Engineering a nanobody against a PRC-barrel domain-containing protein

The target is a PRC-barrel domain-containing protein from Alphaproteobacteria.

Target sequence: MRIFLPVLFSLIAVPALAQSKMVEVHDRAAMPGFSINADVADDLDVFNQAGQKIGEVEEVVGSTRETPEALVVDFEDQVVDYGPEDRIIPLSAFTFDGSGMVMADGITATEMPRWRD

Starting nanobody, numbered sequentially along the chain: QVQLVESGGGLVQAGGSLRLSCAASGFTGTITSMAWYRQAPGKEREWVAAIITGDGTTRYADSVKGRFTISRDNAKNTVYLQMNSLKPEDTAVYYCNVLSLGLDGWIDLYWGQGTQVTVSA

The two are predicted to dock like this:
């Protein structure tokens, strides 16, 4: 039996708590669960589950400079209409597939915090 | 001493074809992906195509889908970009990019020096 949950992911993404204190992490900061440091991660592209490029990583951010918690994503205008703002997307929404970051389905990026720094 | 050497660029008429190669050498770990990027004068570098070495999955930018084909020779750690139906807007320096899982368990990123592709109208 499959359960489709409509995107209350917008509520998960509203870790508005995270957006108020987010800073860029240092280049050597380890990305939990990814075997990637922040320096490599911020050069990666972002894909959807169908393998289409939807944006690129602009920064790795967290509550401290040592602890990555989210990615700042610059989304492709022609794929999605999220406006010009970069969005903070929790690390839990991504997997590394050997070439880039794959974002989970059901994320409503326009309801994610904007990168304010 | 990791090296990525691109070759196969040149001048071609619109509608023509070129095949780019990128030879990867000096890696001690496992390559996880090989990719092509390009940069036209005055523009930002853009992703073109990638191949994930583990399962052979390929991905393409919308602007090249159907015209370009990425492939890999596993025995030689060489990636190719077959470019057909070339357009003047394909004019750029093309760069090879490699992600590698090192023996220390970390992913590293490497760039080649680039090869020029010029497509005349």
């Amino acid at each position: 039996m499959r359960i489709f949950l409509p995107v209350l992911f917008s509520l998960i993404a509203v870790p508005a708590l995270a957006q108020s204190k987010m800073v860029e992490v240092h280049d050597r900061a380890a990305m939990p669960g990814f075997s990637i440091n922040a320096d490599v991660a911020d050069d990666l592209d972002v894909f959807n589950q169908a393998g289409q490029k939807i944006g690129e990583v602009e920064e790795v951010v967290g509550s401290t400079r040592e602890t990555p918690e989210a990615l700042v994503v610059d989304f492709e205008d022609q794929v999605v209409d999220y406006g010009p703002e970069d969005r903070i997307i929790p690390l839990s929404a991504f997997t590394f597939d050997g070439s880039g970051m794959v974002m989970a389905d059901g994320i409503t990026a326009t309801e994610m915090p904007r990168w304010r720094d | 001493q990791v090296q990525l050497v691109e070759s196969g660029g040149g001048l071609v008429q619109a509608g023509g074809s070129l095949r780019l190669s990128c030879a990867a050498s000096g890696f001690t770990g496992t390559i996880t992906s090989m990719a092509w990027y390009r940069q036209a004068p005055g523009k930002e570098r853009e992703w073109v195509a990638a191949i994930i070495t583990g399962d052979g999955t390929t991905r393409y930018a919308d602007s090249v889908k159907g015209r370009f084909t990425i492939s890999r020779d596993n025995a030689k750690n060489t990636v190719y970009l077959q470019m057909n139906s070339l357009k003047p807007e394909d004019t750029a320096v093309y760069y090879c990019n490699v992600l590698s899982l090192g023996l220390d368990g970390w992913i590293d990123l490497y760039w080649g020096q680039g090869t020029q592709v010029t497509v005349s109208a």

All structures and binding effects described here are computed rather than measured.

The first trial makes the change G105Y in the binder's CDR3, and the predicted grip on the target is far looser than before. Gly105 only grazes target Ser35, and the tyrosine variant cannot be placed reliably on the target. Glycine may permit a loop conformation that residues with side chains disfavor.

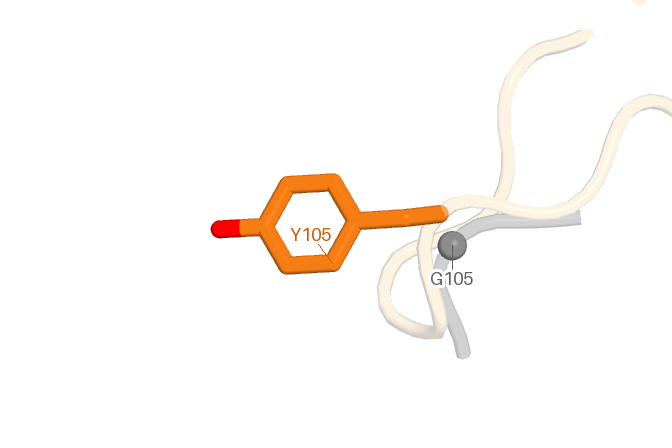
G105Y, with the old residue gray and the new one orange; target residues, otherwise blue, are too distant to be drawn. Throughout, dashed lines are the polar contacts of just the one model drawn; the text goes by what most predictions agree on, which may be fewer bonds.

The binder with G105T and W106L is predicted to underperform the parent sequence, the best design so far. Binder Trp106 lies against target Ala30, Ser35 and Ile36, whereas the variant has no dependable binding geometry. Leucine may cover this patch less well than a broad indole ring, although either change could be responsible.

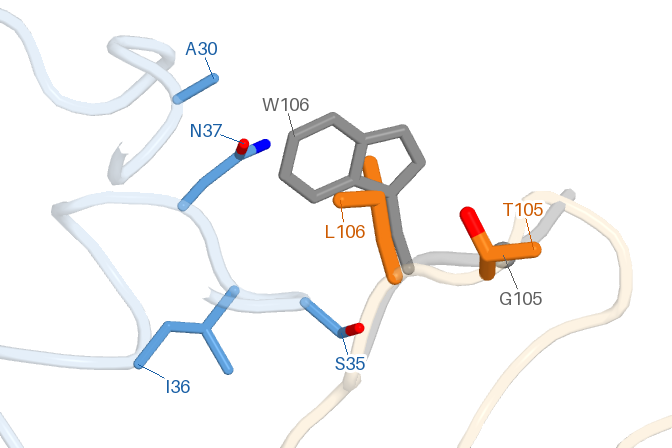
W106L and G105T beside target Ala30, Ser35, Ile36 and Asn37.

Of the parent sequence and the L99I variant, the better predicted binder is the parent. In CDR3, Leu99 touches target Leu44, Phe96 and Ser99. Isoleucine retains only Ser99, while binder Leu109 picks up target Leu44. Branching closer to the backbone probably reduces the side chain's reach toward the hydrophobic residues.

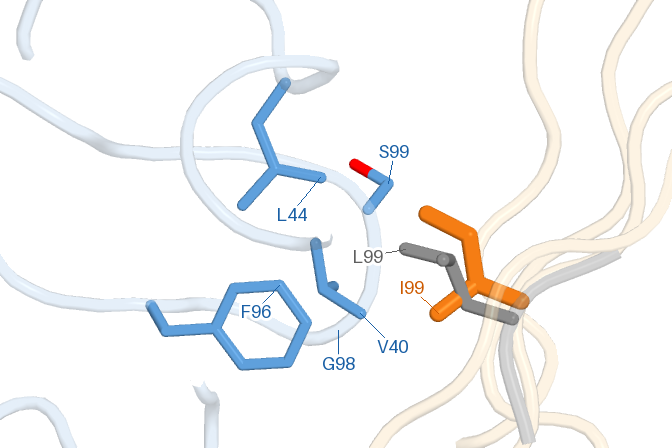
L99I beside target Leu44, Phe96 and Ser99.

Once S33R is made in CDR1, the binder is expected to hold the target much more loosely. Binder Ser33 hydrogen-bonds to the backbone of target Gly98 and rests against Ser99. The variant's placement is uncertain, but a long arginine plausibly cannot fit so near the target's main chain.

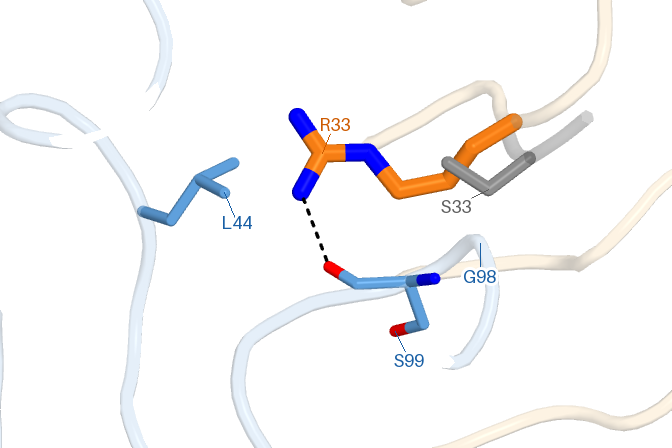
S33R beside target Leu44, Gly98 and Ser99.

Under G105S and I107N, the modelled interface becomes much weaker. Ile107 in CDR3 forms a backbone-to-backbone hydrogen bond with target Ser35 and nestles against Ile36 and Phe96. Polar asparagine likely suits these hydrophobic neighbors poorly, though the glycine is lost too and no clear arrangement emerges.

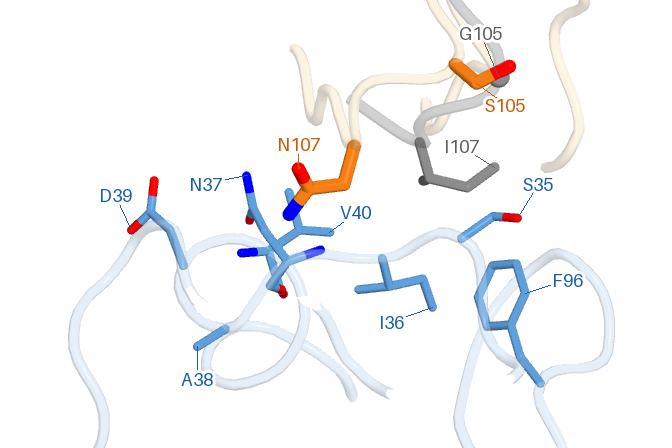
I107N and G105S overlaid on the parent's pose, near target Ser35, Ile36 and Phe96.

Versus the parent sequence, the variant with T32V and L109W is probably much the weaker binder. Thr32 in CDR1 hydrogen-bonds to the backbone of target Gly98, while Leu109 in CDR3 just brushes target Val40 and Asp43. Valine lacks threonine's hydroxyl and tryptophan adds considerable bulk, so either might unsettle the complex.

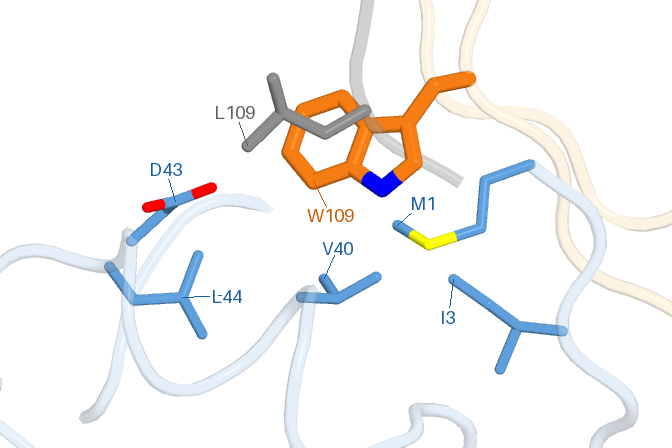
L109W beside target Val40, Asp43 and Leu44.

With S33L and G105N, the computed grip is far looser than before. No reliable new contacts can be assigned. Leucine removes the small hydroxyl side chain next to target Gly98 and Ser99, and asparagine may restrict the loop near target Ser35.

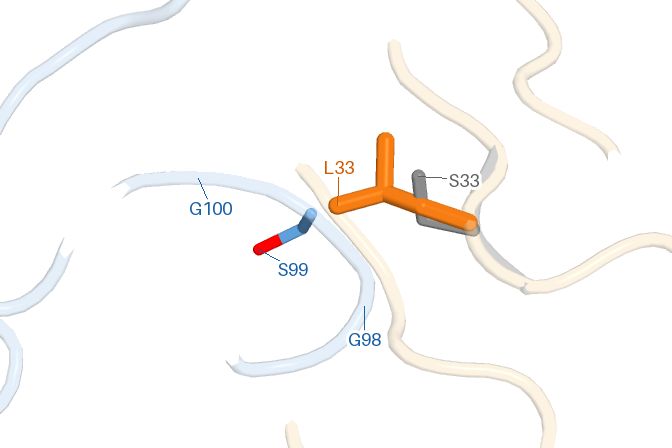
S33L overlaid on the parent's pose, near target Gly98, Ser99 and Gly100.

The binder with I52L and R59Q, both in CDR2, is predicted to fall far short of the parent sequence. Binder Ile52 contacts target Asp97 and Ser99, while binder Arg59 lies against target Phe47 and Gly51 and forms a salt bridge with Asp97. Neutral glutamine cannot preserve that ion pair, a plausible reason why the variant finds no convincing fit.

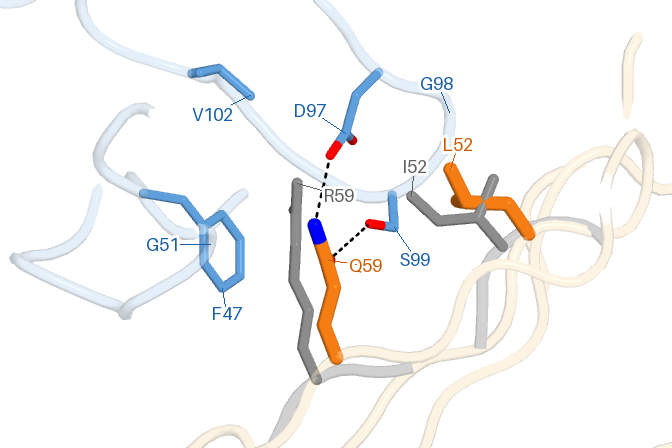
R59Q and I52L beside target Phe47, Gly51, Asp97 and Ser99.

Between the parent sequence and a variant carrying S33A and L109K, the prediction strongly favors the parent. Alanine cannot make serine's side-chain hydrogen bond to target Gly98. Lysine could in principle pair with target Asp43, but it also brings charge near Val40, and the complex is too uncertain to separate these effects.

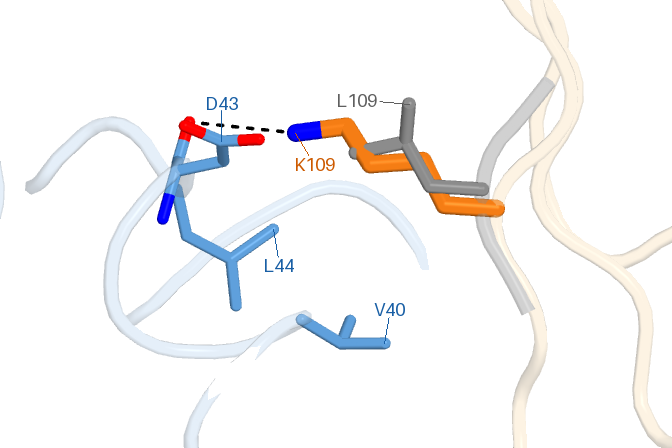
L109K beside target Val40, Asp43 and Leu44.

Once I52Y is made, the binder is expected to grip far more loosely than the parent sequence does. The isoleucine's contacts with target Asp97 and Ser99 give way to an ill-defined complex, suggesting too little room for an aromatic ring.

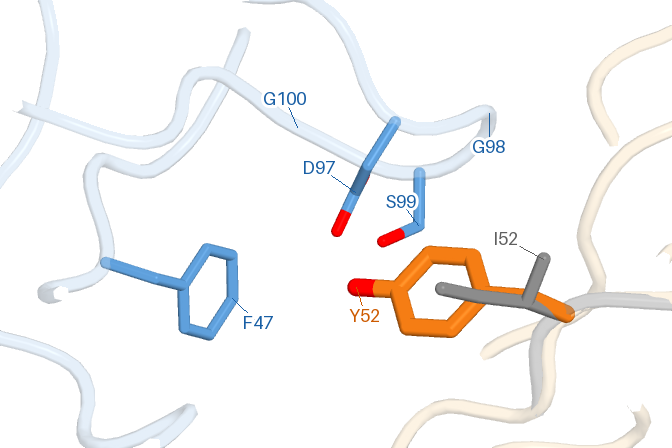
I52Y overlaid on the parent's pose, near target Phe47, Asp97 and Ser99.

Under R59E, the predicted interface weakens greatly. Glutamate replaces the positive partner of target Asp97 with a like charge and offers less side chain to lay against target Phe47. Although its new contacts are unresolved, this single change supports a role for the arginine's charge and length.

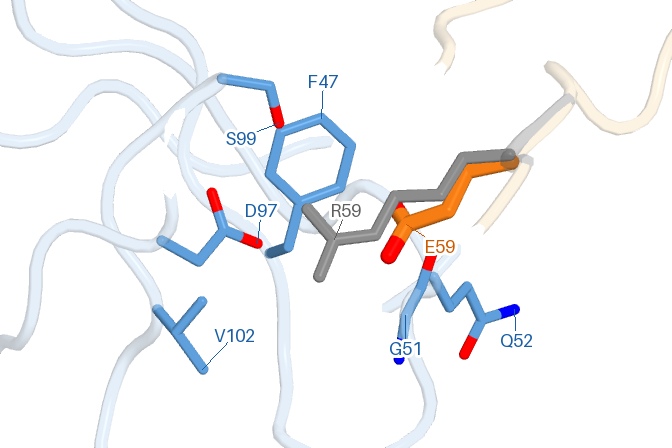
R59E overlaid on the parent's pose, near target Phe47, Gly51 and Asp97.

Versus the parent sequence, the L109M variant is predicted to be much the stronger binder. Where leucine scarcely reaches target Val40 and Asp43, methionine settles against both. Its longer, unbranched and flexible side chain probably closes a gap without crowding. This variant becomes the parent sequence.

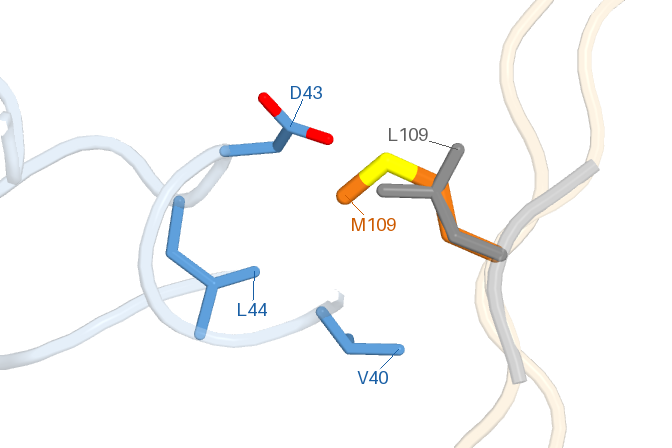
L109M beside target Val40, Asp43 and Leu44.

With L99Y and M109H, the modelled grip is far looser than that of the new parent, and the binder has no settled position. Tyrosine may be too large beside target Leu44, Phe96 and Ser99, while rigid, polar histidine may not reproduce methionine's fit against target Val40 and Asp43.

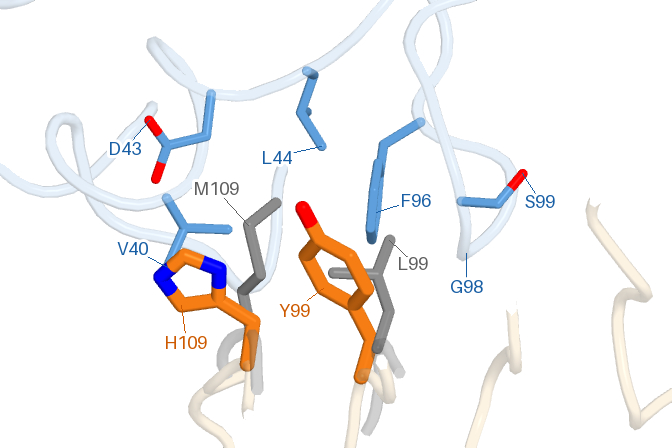
L99Y and M109H beside target Val40, Asp43, Leu44 and Phe96.

The binder with I52R and L99I is computed to underperform the parent sequence by a wide margin. Arginine near target Asp97 might seem complementary, yet no trustworthy complex results. Its bulk may compound the cost seen earlier for L99I alone.

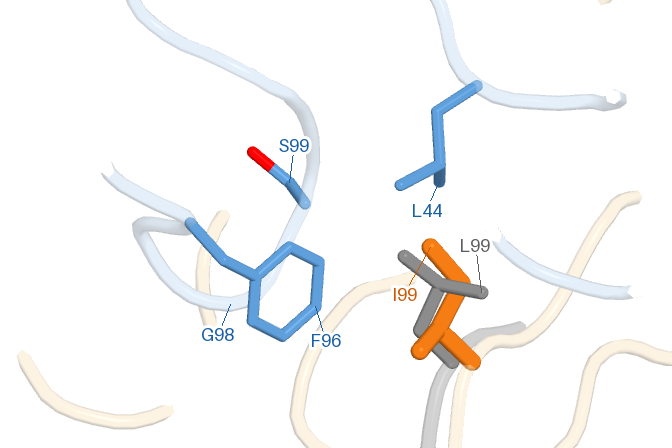
L99I beside target Leu44, Phe96, Gly98 and Ser99.

Of the parent sequence and the S33P variant, the parent is by far the better predicted binder. Proline has no hydroxyl to offer target Gly98 and also constrains the backbone. The variant's geometry is unclear, but every replacement tried here is consistent with a need for a small hydrogen-bonding residue.

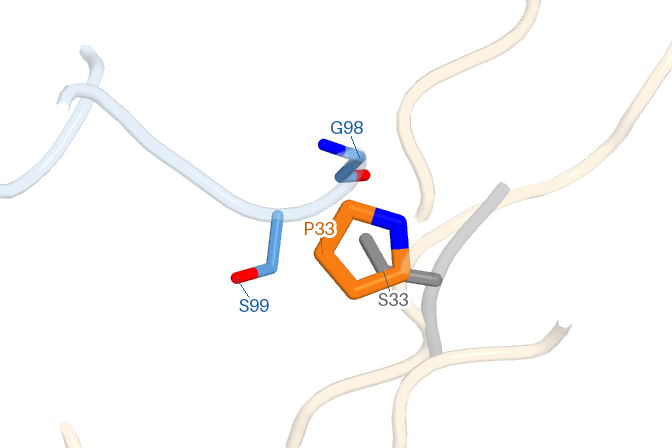
S33P overlaid on the parent's pose, near target Gly98 and Ser99.

Once I52L and I107Y are made, the binder is expected to grip more tightly than the parent sequence does. Binder Tyr107 keeps the backbone hydrogen bond to target Ser35 and the contacts with Ile36 and Phe96, and adds packing against Ser35 and Gly98. Binder Leu52 retains target Ser99 but loses Asp97.

Elsewhere, binder Ser33 switches its hydrogen bond from target Gly98 to Ser99, binder Leu99 leaves target Phe96, and binder Gly105 loses a backbone hydrogen bond to target Ser35. The ring's wider coverage may outweigh these losses, but neither change is tested alone. Both are carried into the parent sequence.

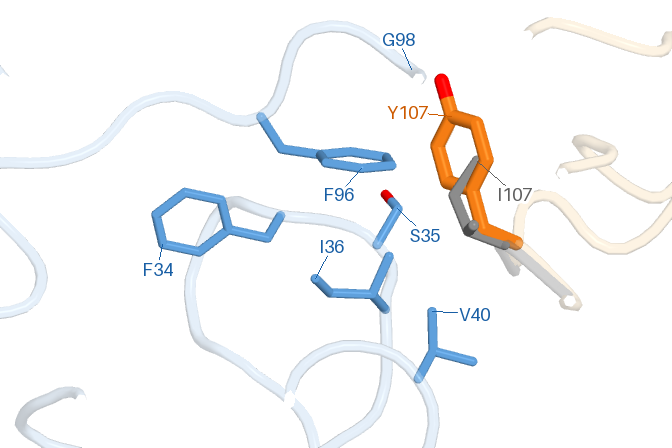
I107Y beside target Ser35, Ile36, Phe96 and Gly98.

Under T32H, the computed interface becomes much weaker. Binder Thr32 both touches target Gly98 and hydrogen-bonds to its backbone, while the variant cannot be positioned with confidence. Histidine can also form hydrogen bonds, but its ring probably cannot match threonine's close approach.

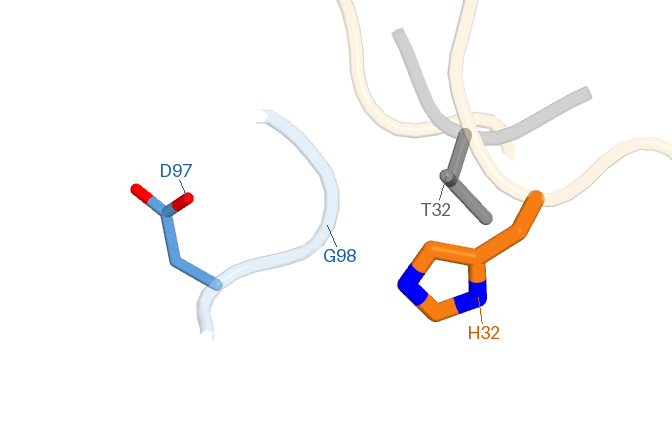
T32H beside target Asp97 and Gly98.

Versus the parent sequence, the variant with R59Q and G105P is predicted to bind far more weakly. Its contacts are uncertain, but glutamine again forfeits the salt bridge to target Asp97, and proline may distort CDR3 near target Ser35.

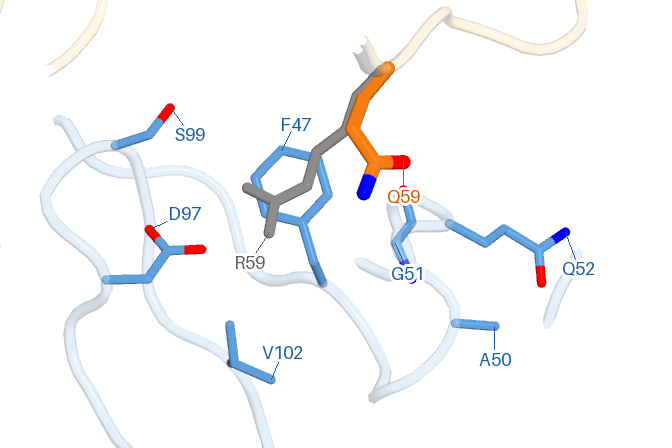
R59Q overlaid on the parent's pose, near target Phe47, Gly51 and Asp97.

The W106Q variant's predicted grip is far looser than before. Tryptophan's packing against target Ala30, Ser35 and Ile36 has no well-defined replacement. A narrower, polar glutamine is probably a poor cover for this largely nonpolar patch.

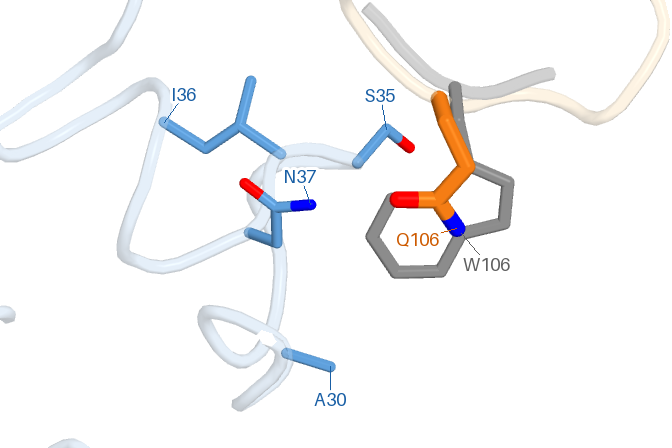
W106Q overlaid on the parent's pose, near target Ala30, Ser35 and Ile36.

The best design overall carries I52L, I107Y and L109M. It is predicted to bind far better than the starting nanobody, through a confidently modelled interface.

Final sequence: QVQLVESGGGLVQAGGSLRLSCAASGFTGTITSMAWYRQAPGKEREWVAAILTGDGTTRYADSVKGRFTISRDNAKNTVYLQMNSLKPEDTAVYYCNVLSLGLDGWYDMYWGQGTQVTVSA

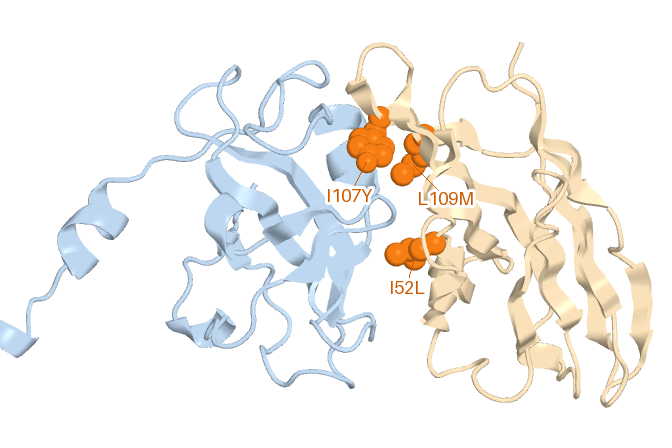
The final complex, with the target pale blue, the binder pale orange and the side chains that differ from the start as orange spheres.

Against this target, the predictions favor broad aromatic side chains in CDR3. Binder Trp106 covers target Ala30, Ser35 and Ile36, and binder Tyr107 pairs with the Ser35 backbone while reaching Phe96 and Gly98. Nearby, they favor leucine at binder position 99 and a flexible methionine at 109, which in the final model rest against target Ser99 and Asp43, respectively.

Around target Asp97, Gly98 and Ser99, the predictions favor the small hydroxyl side chains of binder Thr32 and Ser33, a medium-sized aliphatic residue at 52, and arginine at 59 for the salt bridge. In the binder's framework, Tyr37 hydrogen-bonds to target Asp45, Trp47 lies against target Asp45, Phe47 and Lys53, and Glu44 sits near the like charge of target Glu56, but no trial tests these positions.

The predictions disfavor bulky residues at binder positions 32, 33 and 52, loss of the positive charge at 59, and polar amides at 106 or, less certainly, 107. They also favor keeping binder Gly105, since every variant replacing it fares worse even though it has little contact with the target.